# Reading a minibinder's interface with a C-type lectin domain

The target is a C-type lectin domain-containing protein from Podarcis.

Target sequence: MPMGRITFFHLSIWGFLIACSFLQGTEAYSCPQNWINFQRHCYSYRQTARNWNDAEADCQTFGQKSHLASILSEEEHRRIASAITAAYDIKGPIWIGLFRKKRAGKNVQWKWTDNAAFGYVHWGPGQPSNCKNNQHCVEMFGVDLMNWNDNYCNAENYYICKIPL

Starting binder, the first baseline: MSTEDKKEIIKKIKEFKDKYGDEAEKRLLEWLKYYLKIAEKGKGGLSPEFLKYFFKDIEELKEKYEKKLKQ

Here is the predicted structure of the unmutated complex.
Amino acid sequence: MPMGRITFFHLSIWGFLIACSFLQGTEAYSCPQNWINFQRHCYSYRQTARNWNDAEADCQTFGQKSHLASILSEEEHRRIASAITAAYDIKGPIWIGLFRKKRAGKNVQWKWTDNAAFGYVHWGPGQPSNCKNNQHCVEMFGVDLMNWNDNYCNAENYYICKIPL
Amino acid sequence: MSTEDKKEIIKKIKEFKDKYGDEAEKRLLEWLKYYLKIAEKGKGGLSPEFLKYFFKDIEELKEKYEKKLKQ
Repeated sequence: MPMGRITFFHLSIWGFLIACSFLQGTEAYSCPQNWINFQRHCYSYRQTARNWNDAEADCQTFGQKSHLASILSEEEHRRIASAITAAYDIKGPIWIGLFRKKRAGKNVQWKWTDNAAFGYVHWGPGQPSNCKNNQHCVEMFGVDLMNWNDNYCNAENYYICKIPL
Repeated sequence: MSTEDKKEIIKKIKEFKDKYGDEAEKRLLEWLKYYLKIAEKGKGGLSPEFLKYFFKDIEELKEKYEKKLKQ
């Protein structure tokens, strides 16, 4: 047996183990640098002021399943809010992917842009206000970002995108 | 908004600045501007409900700055 085959076999084993660790660490289990990770999703806080529709369009540029963030539980809400408020000096409210369908009848219907099931809410006191019947888009507000407000969709805010891993 | 409410807001902002500095005060004032703006969309300025948001923000910021001081 040539000595090179034994040496090659050992290198192949260690190379395989290193490659598996590297691939596992970079492909399956991580978000892009500076993105928030929670329950197989990545979130990017976008610091360019956009109206709600342009913010949604920007989020979609990260992939077909990428949208303004849906927030589906208190745990998800707290994770996102704490990560943003710990890392950034928040300049104001932040767009999320909740919107109200334009009134065609009598019933208000709230929807997520990513089509996630609507259920969890965290409206601030006195919200939603539906001021002048023209507030169809939802923002997080407050120092802790734990409260929601309905606002005019043409208002310009920073925003948060959500991508599945 | 009552004169007593205005006095309390001013007092809390001053106490906050004295303890946590100018940048902390600036951050708190930016949120006050937001609450004033959304109150203008509704009827009649800062209501007791909107004051609750502002006072909650003071407490949240206090907790954040106290944690930083412990590091």

All structures and outcomes here are computed predictions, untested by experiment.

## Helix 2 and the adjoining loop

Binder R27, in helix 2, forms a salt bridge with target D89. Could R27H weaken the interaction?

Result: Unlikely; it is predicted to strengthen it greatly, and this variant becomes the baseline. H27 rests against target D89 and K91 and hydrogen-bonds to the I90 backbone, while binder K68 gains a salt bridge to D89. The compact ring probably fits this target loop better.

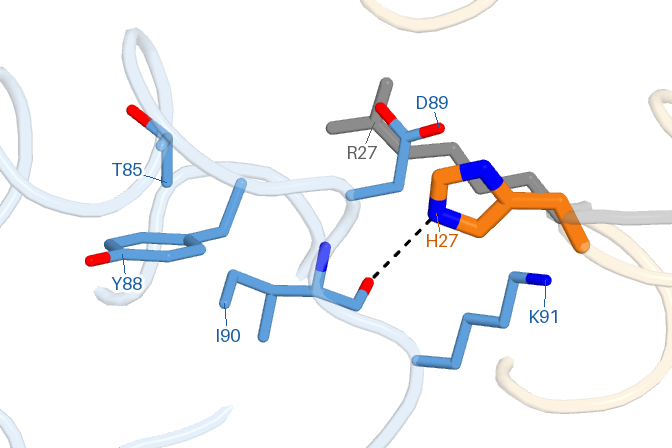
R27H near target D89, I90 and K91, with the old side chain gray, the new one orange and target residues blue. Each close-up shows one of several predicted models, with close polar atoms joined by dashes; the text goes by what most predictions agree on, which may be fewer bonds.

Binder Y34, in helix 2, touches target P93 and F141 and hydrogen-bonds to E139 and N149. Binder K64, in helix 3, bonds to the target's T85 and Y88 backbones and pairs with D89. What would you expect Y34H/K64R to do to binding?

Result: Probably nothing, by prediction, so the baseline stays. H34 loses the hydrogen bonds but still meets target P93 and F141, while R64 engages only T85. The lost bonds may be dispensable, or the swaps may offset each other.

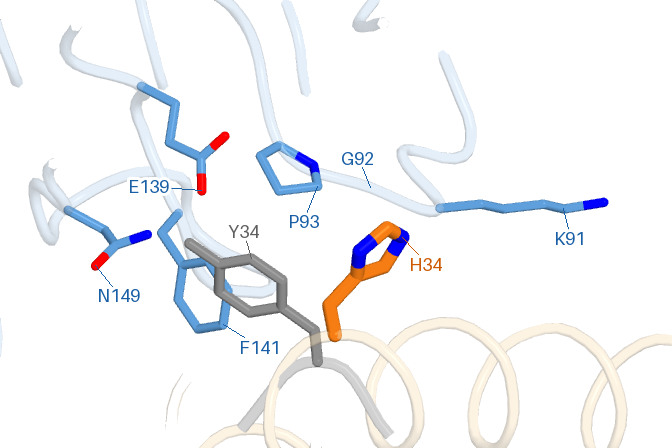
Y34H beside target P93, E139, F141 and N149.

Binder K41, in a loop, hydrogen-bonds to target S129, Q135, N149 and the D150 backbone. How should K41G rank against the baseline?

Result: Level with it in predicted binding, so the swap is not kept. G41 only grazes target C131. The lysine's bonds may be worth little more than bonds to water.

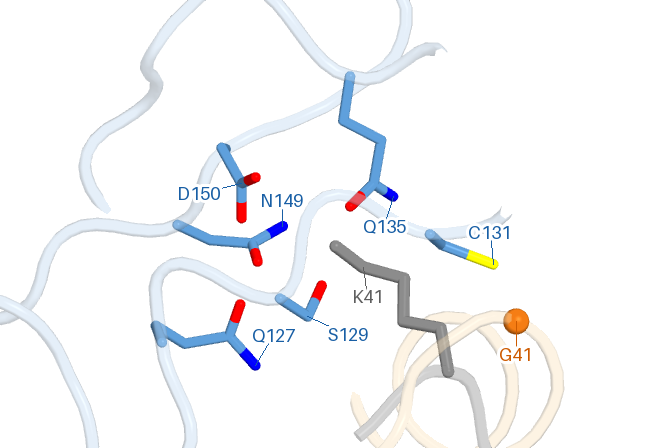
K41G near target S129, C131, Q135 and N149.

K41S replaces that same hydrogen-bonding lysine with a short hydroxyl side chain. How does this variant fare against the baseline?

Result: It is predicted to fare about equally, and K41 stays. S41 makes no lasting target contact, again suggesting that this position contributes little.

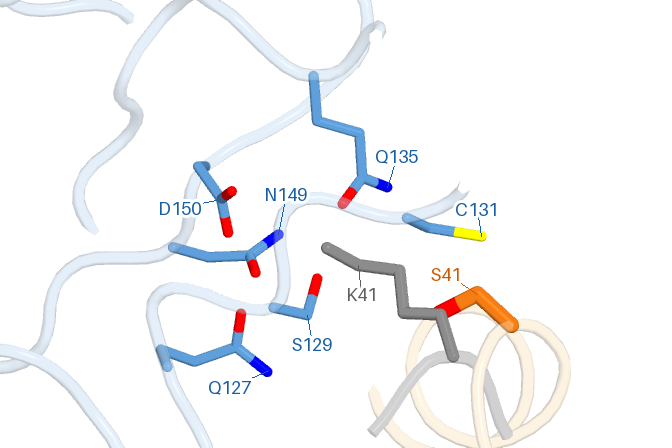
K41S near target S129, Q135, N149 and D150.

## Facing the target's D89 and V143 loops

Binder H27 lies against target D89 and K91 and bonds to the I90 backbone. Is it true, as a colleague might think, that H27D binds more poorly than the baseline?

Result: Yes, predicted binding is far poorer, and H27 stays. D27 pairs with target K91 but brings its negative charge near D89 and loses the backbone bond. Repulsion and lost packing probably outweigh the new salt bridge.

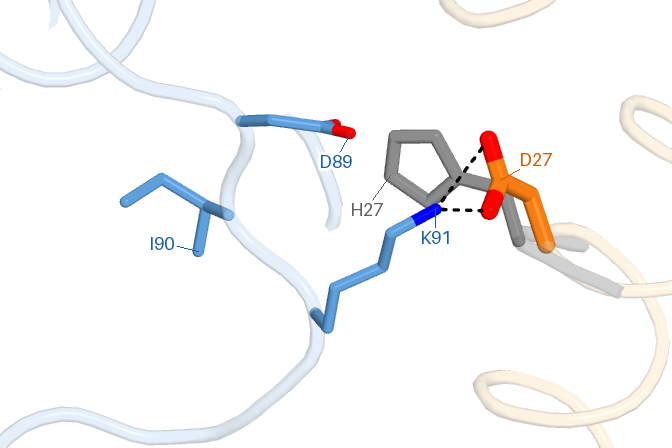
H27D beside target D89, I90 and K91.

Binder D57, in helix 3, touches target V143 and hydrogen-bonds to its backbone, close to the similarly charged D144. Would D57H bind more weakly than the baseline, or more strongly?

Result: Much more weakly, as modelled, so D57 stays. H57 keeps the backbone bond and touches target G142 and V143, but binder W31 loses V143, and binder K64 loses its bridge to D89. The larger ring may displace its neighbours.

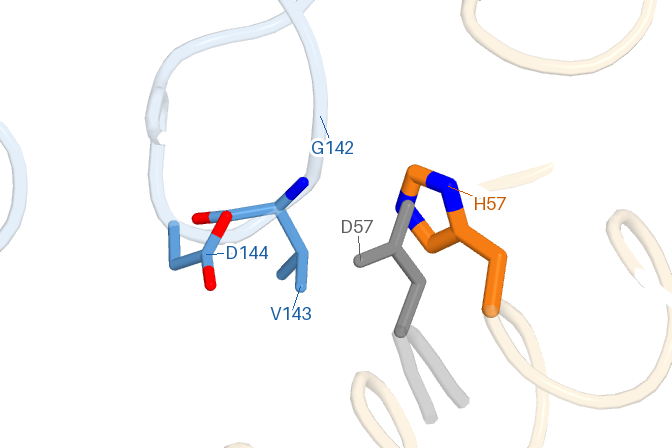
D57H beside target G142, V143 and D144.

Binder W31, in helix 2, nestles between target I90–G92 and F141–V143 and hydrogen-bonds to the I90 backbone. Could W31Y weaken the interaction?

Result: Yes, a large loss is predicted, and W31 stays. Y31 keeps the hydrogen bond but packs against only target G142 and V143. A single ring seems too small to fill the space between the two segments.

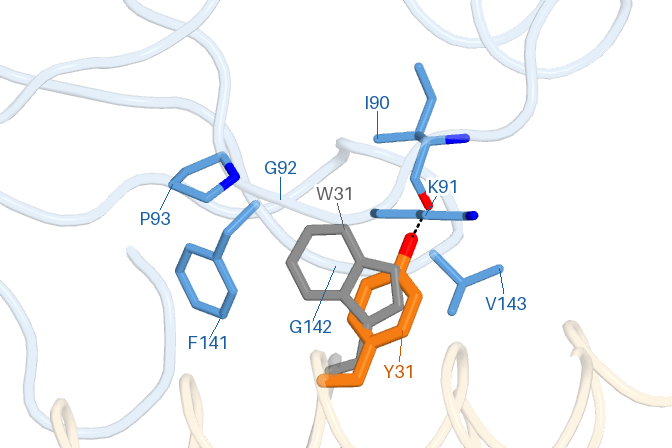
W31Y among target I90–P93 and F141–V143.

Binder E60, in helix 3, touches target V143 and sits near the negative D144. What would you expect E60L to do to binding?

Result: It is predicted to strengthen it, and E60L joins R27H in the baseline. L60 lies against target V143 and D144. Leucine probably helps by removing repulsion while offering the valine a nonpolar partner.

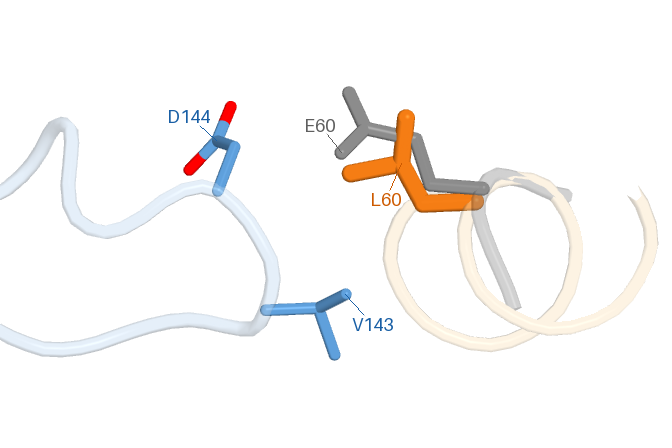
E60L beside target V143 and D144.

With L60 in place, binder W31 still spans target I90–G92 and F141–V143. How should W31Y rank against this baseline?

Result: Below it in predicted binding, so W31 remains. Y31 keeps the backbone bond and reaches target K91, G142 and V143, but misses G92 and F141. Reduced coverage is again the likely cost.

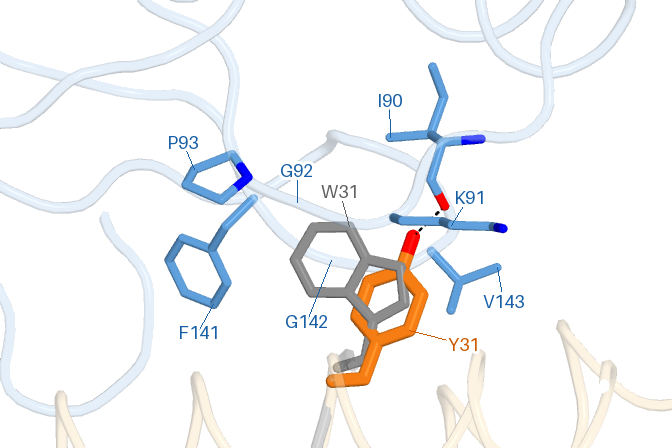
W31Y in the L60 background, among target I90–P93 and F141–V143.

Binder W31 and Y34 both lean on target F141, and Y34 also bonds to target E139 and N149. How does W31S/Y34S fare against the baseline?

Result: It is predicted to fare far worse and is dropped. S31 merely brushes target V143, and S34 scarcely reaches G92 and P93. Lost aromatic packing is the likely cause, though the two swaps' shares cannot be separated.

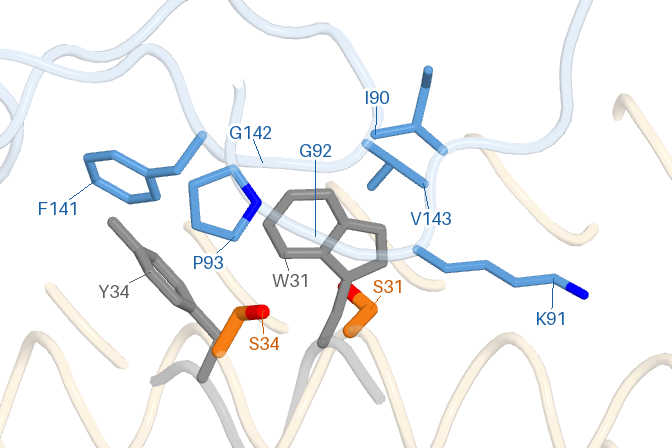
W31S/Y34S near target G92, P93, F141 and V143.

## Around target K91 and P125

Binder E23, in helix 2, grazes target K91, while binder E49, in helix 3, touches target P125. Is it true, as a colleague might think, that E23Q/E49A binds more poorly than the baseline?

Result: No, predicted binding is comparable, and the baseline stays. Q23 has no persistent contact, and A49 still meets target P125. Neither charge appears necessary.

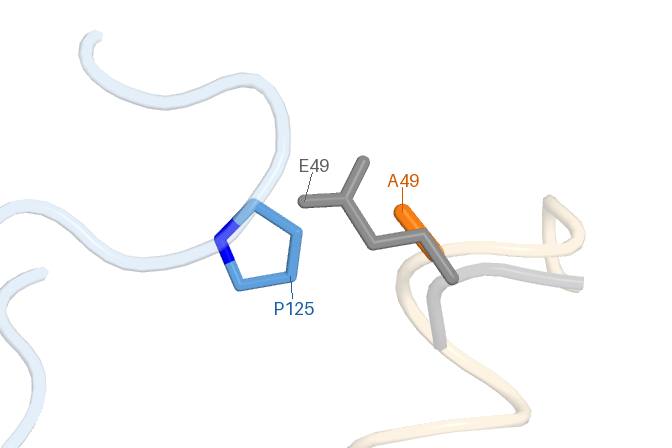
E49A beside target P125.

E49S puts a small polar residue where the binder's glutamate touches target P125. Would it bind more weakly than the baseline, or more strongly?

Result: Probably neither; the predictions are roughly equal, and E49 stays. S49 loses steady contact with the target, suggesting that this contact matters little.

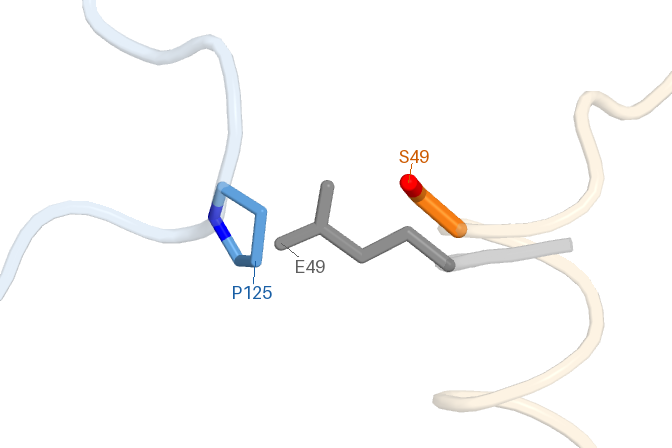
E49S beside target P125.

In helix 2, binder E30 touches target K91, and binder Y34 covers target P93 and F141 while bonding to E139 and N149. Could E30H/Y34E weaken the interaction?

Result: Unlikely; it is expected to stay similar, and neither swap is kept. H30 still meets target K91, and E34 touches P93 and F141 without the hydrogen bonds. As with H34, retaining the packing may be enough.

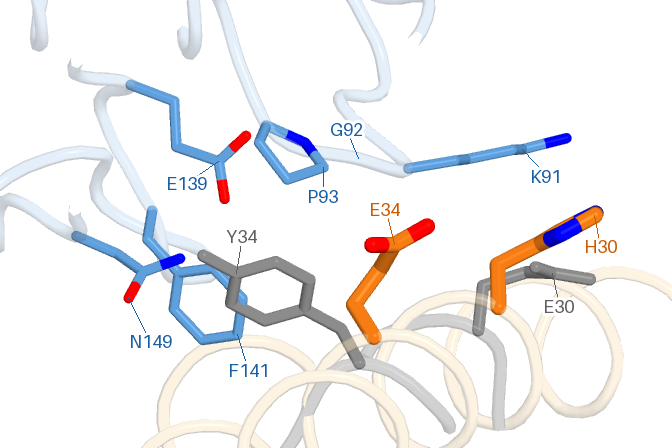
E30H/Y34E near target K91, P93, E139 and F141.

Binder F50, in helix 3, rests on target P125, while binder E23 only skims target K91. What would you expect E23N/F50L to do to binding?

Result: It is predicted to strengthen it, and both swaps enter the baseline. N23 makes no stable contact, and L50 still rests on target P125. The contacts do not explain the gain, and neither swap can be credited alone.

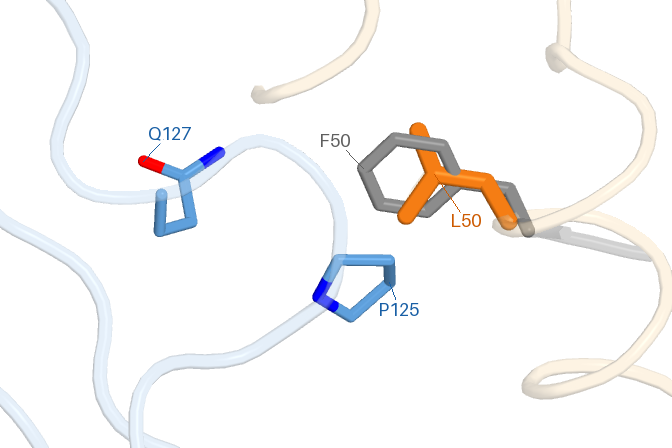
F50L beside target P125 and Q127.

## The side chains around target V143

Binder W31 spans target I90–G92 and F141–V143, while binder D57 touches target G142 and V143 and bonds to the V143 backbone. How should W31L/D57V rank against the baseline?

Result: Far below it in predicted binding, so the baseline stays. The variant cannot be placed reliably on the target, leaving its contacts unknown. Neither new side chain can hydrogen-bond, and leucine is smaller than tryptophan; either factor could contribute.

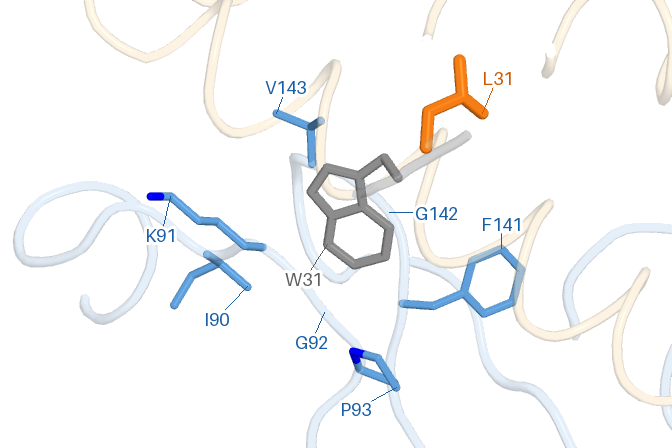
W31L, with the variant laid onto the baseline's pose, among target I90–P93 and F141–V143.

Binder L61, in helix 3, presses against target V143. How does L61T fare against the baseline?

Result: It is predicted to fare far worse, and L61 stays. T61 hardly reaches target V143, and binder H27 loses its packing against target I90. Threonine is probably too short and polar to enclose the valine.

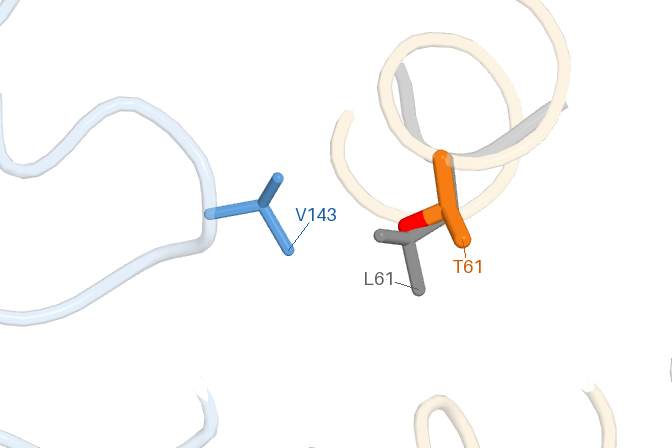
L61T beside target V143.

## What this target wants

The best design carries E23N/R27H/F50L/E60L and is predicted to bind far better than the start, with a confidently modelled interface.

Final sequence: MSTEDKKEIIKKIKEFKDKYGDNAEKHLLEWLKYYLKIAEKGKGGLSPELLKYFFKDIELLKEKYEKKLKQ

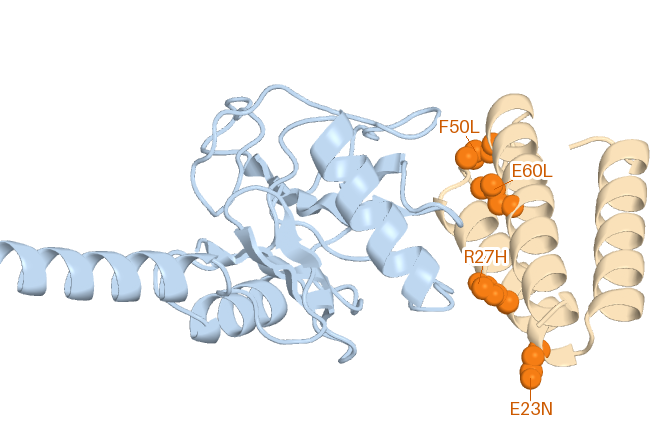
The final complex, with the target pale blue, the binder pale orange and the side chains changed by E23N/R27H/F50L/E60L as orange spheres.

The predictions favor a binder that grips target D89–G92 and F141–V143 together. Binder W31 spans both with its broad ring, H27 adds packing and a backbone hydrogen bond, and L60 and L61 give target V143 nonpolar neighbours. At binder position 57, compact aspartate is favored over histidine despite the nearby target D144.

Binder positions 41 and 49 tolerate small side chains, and position 34 appears flexible while it still touches target P93 and F141. Binder N23 and L50 are supported only as a pair. The predictions argue against a smaller side chain at binder position 31, a short polar one at 61, and acidic ones at 27 and 60, where they face target D89 and D144.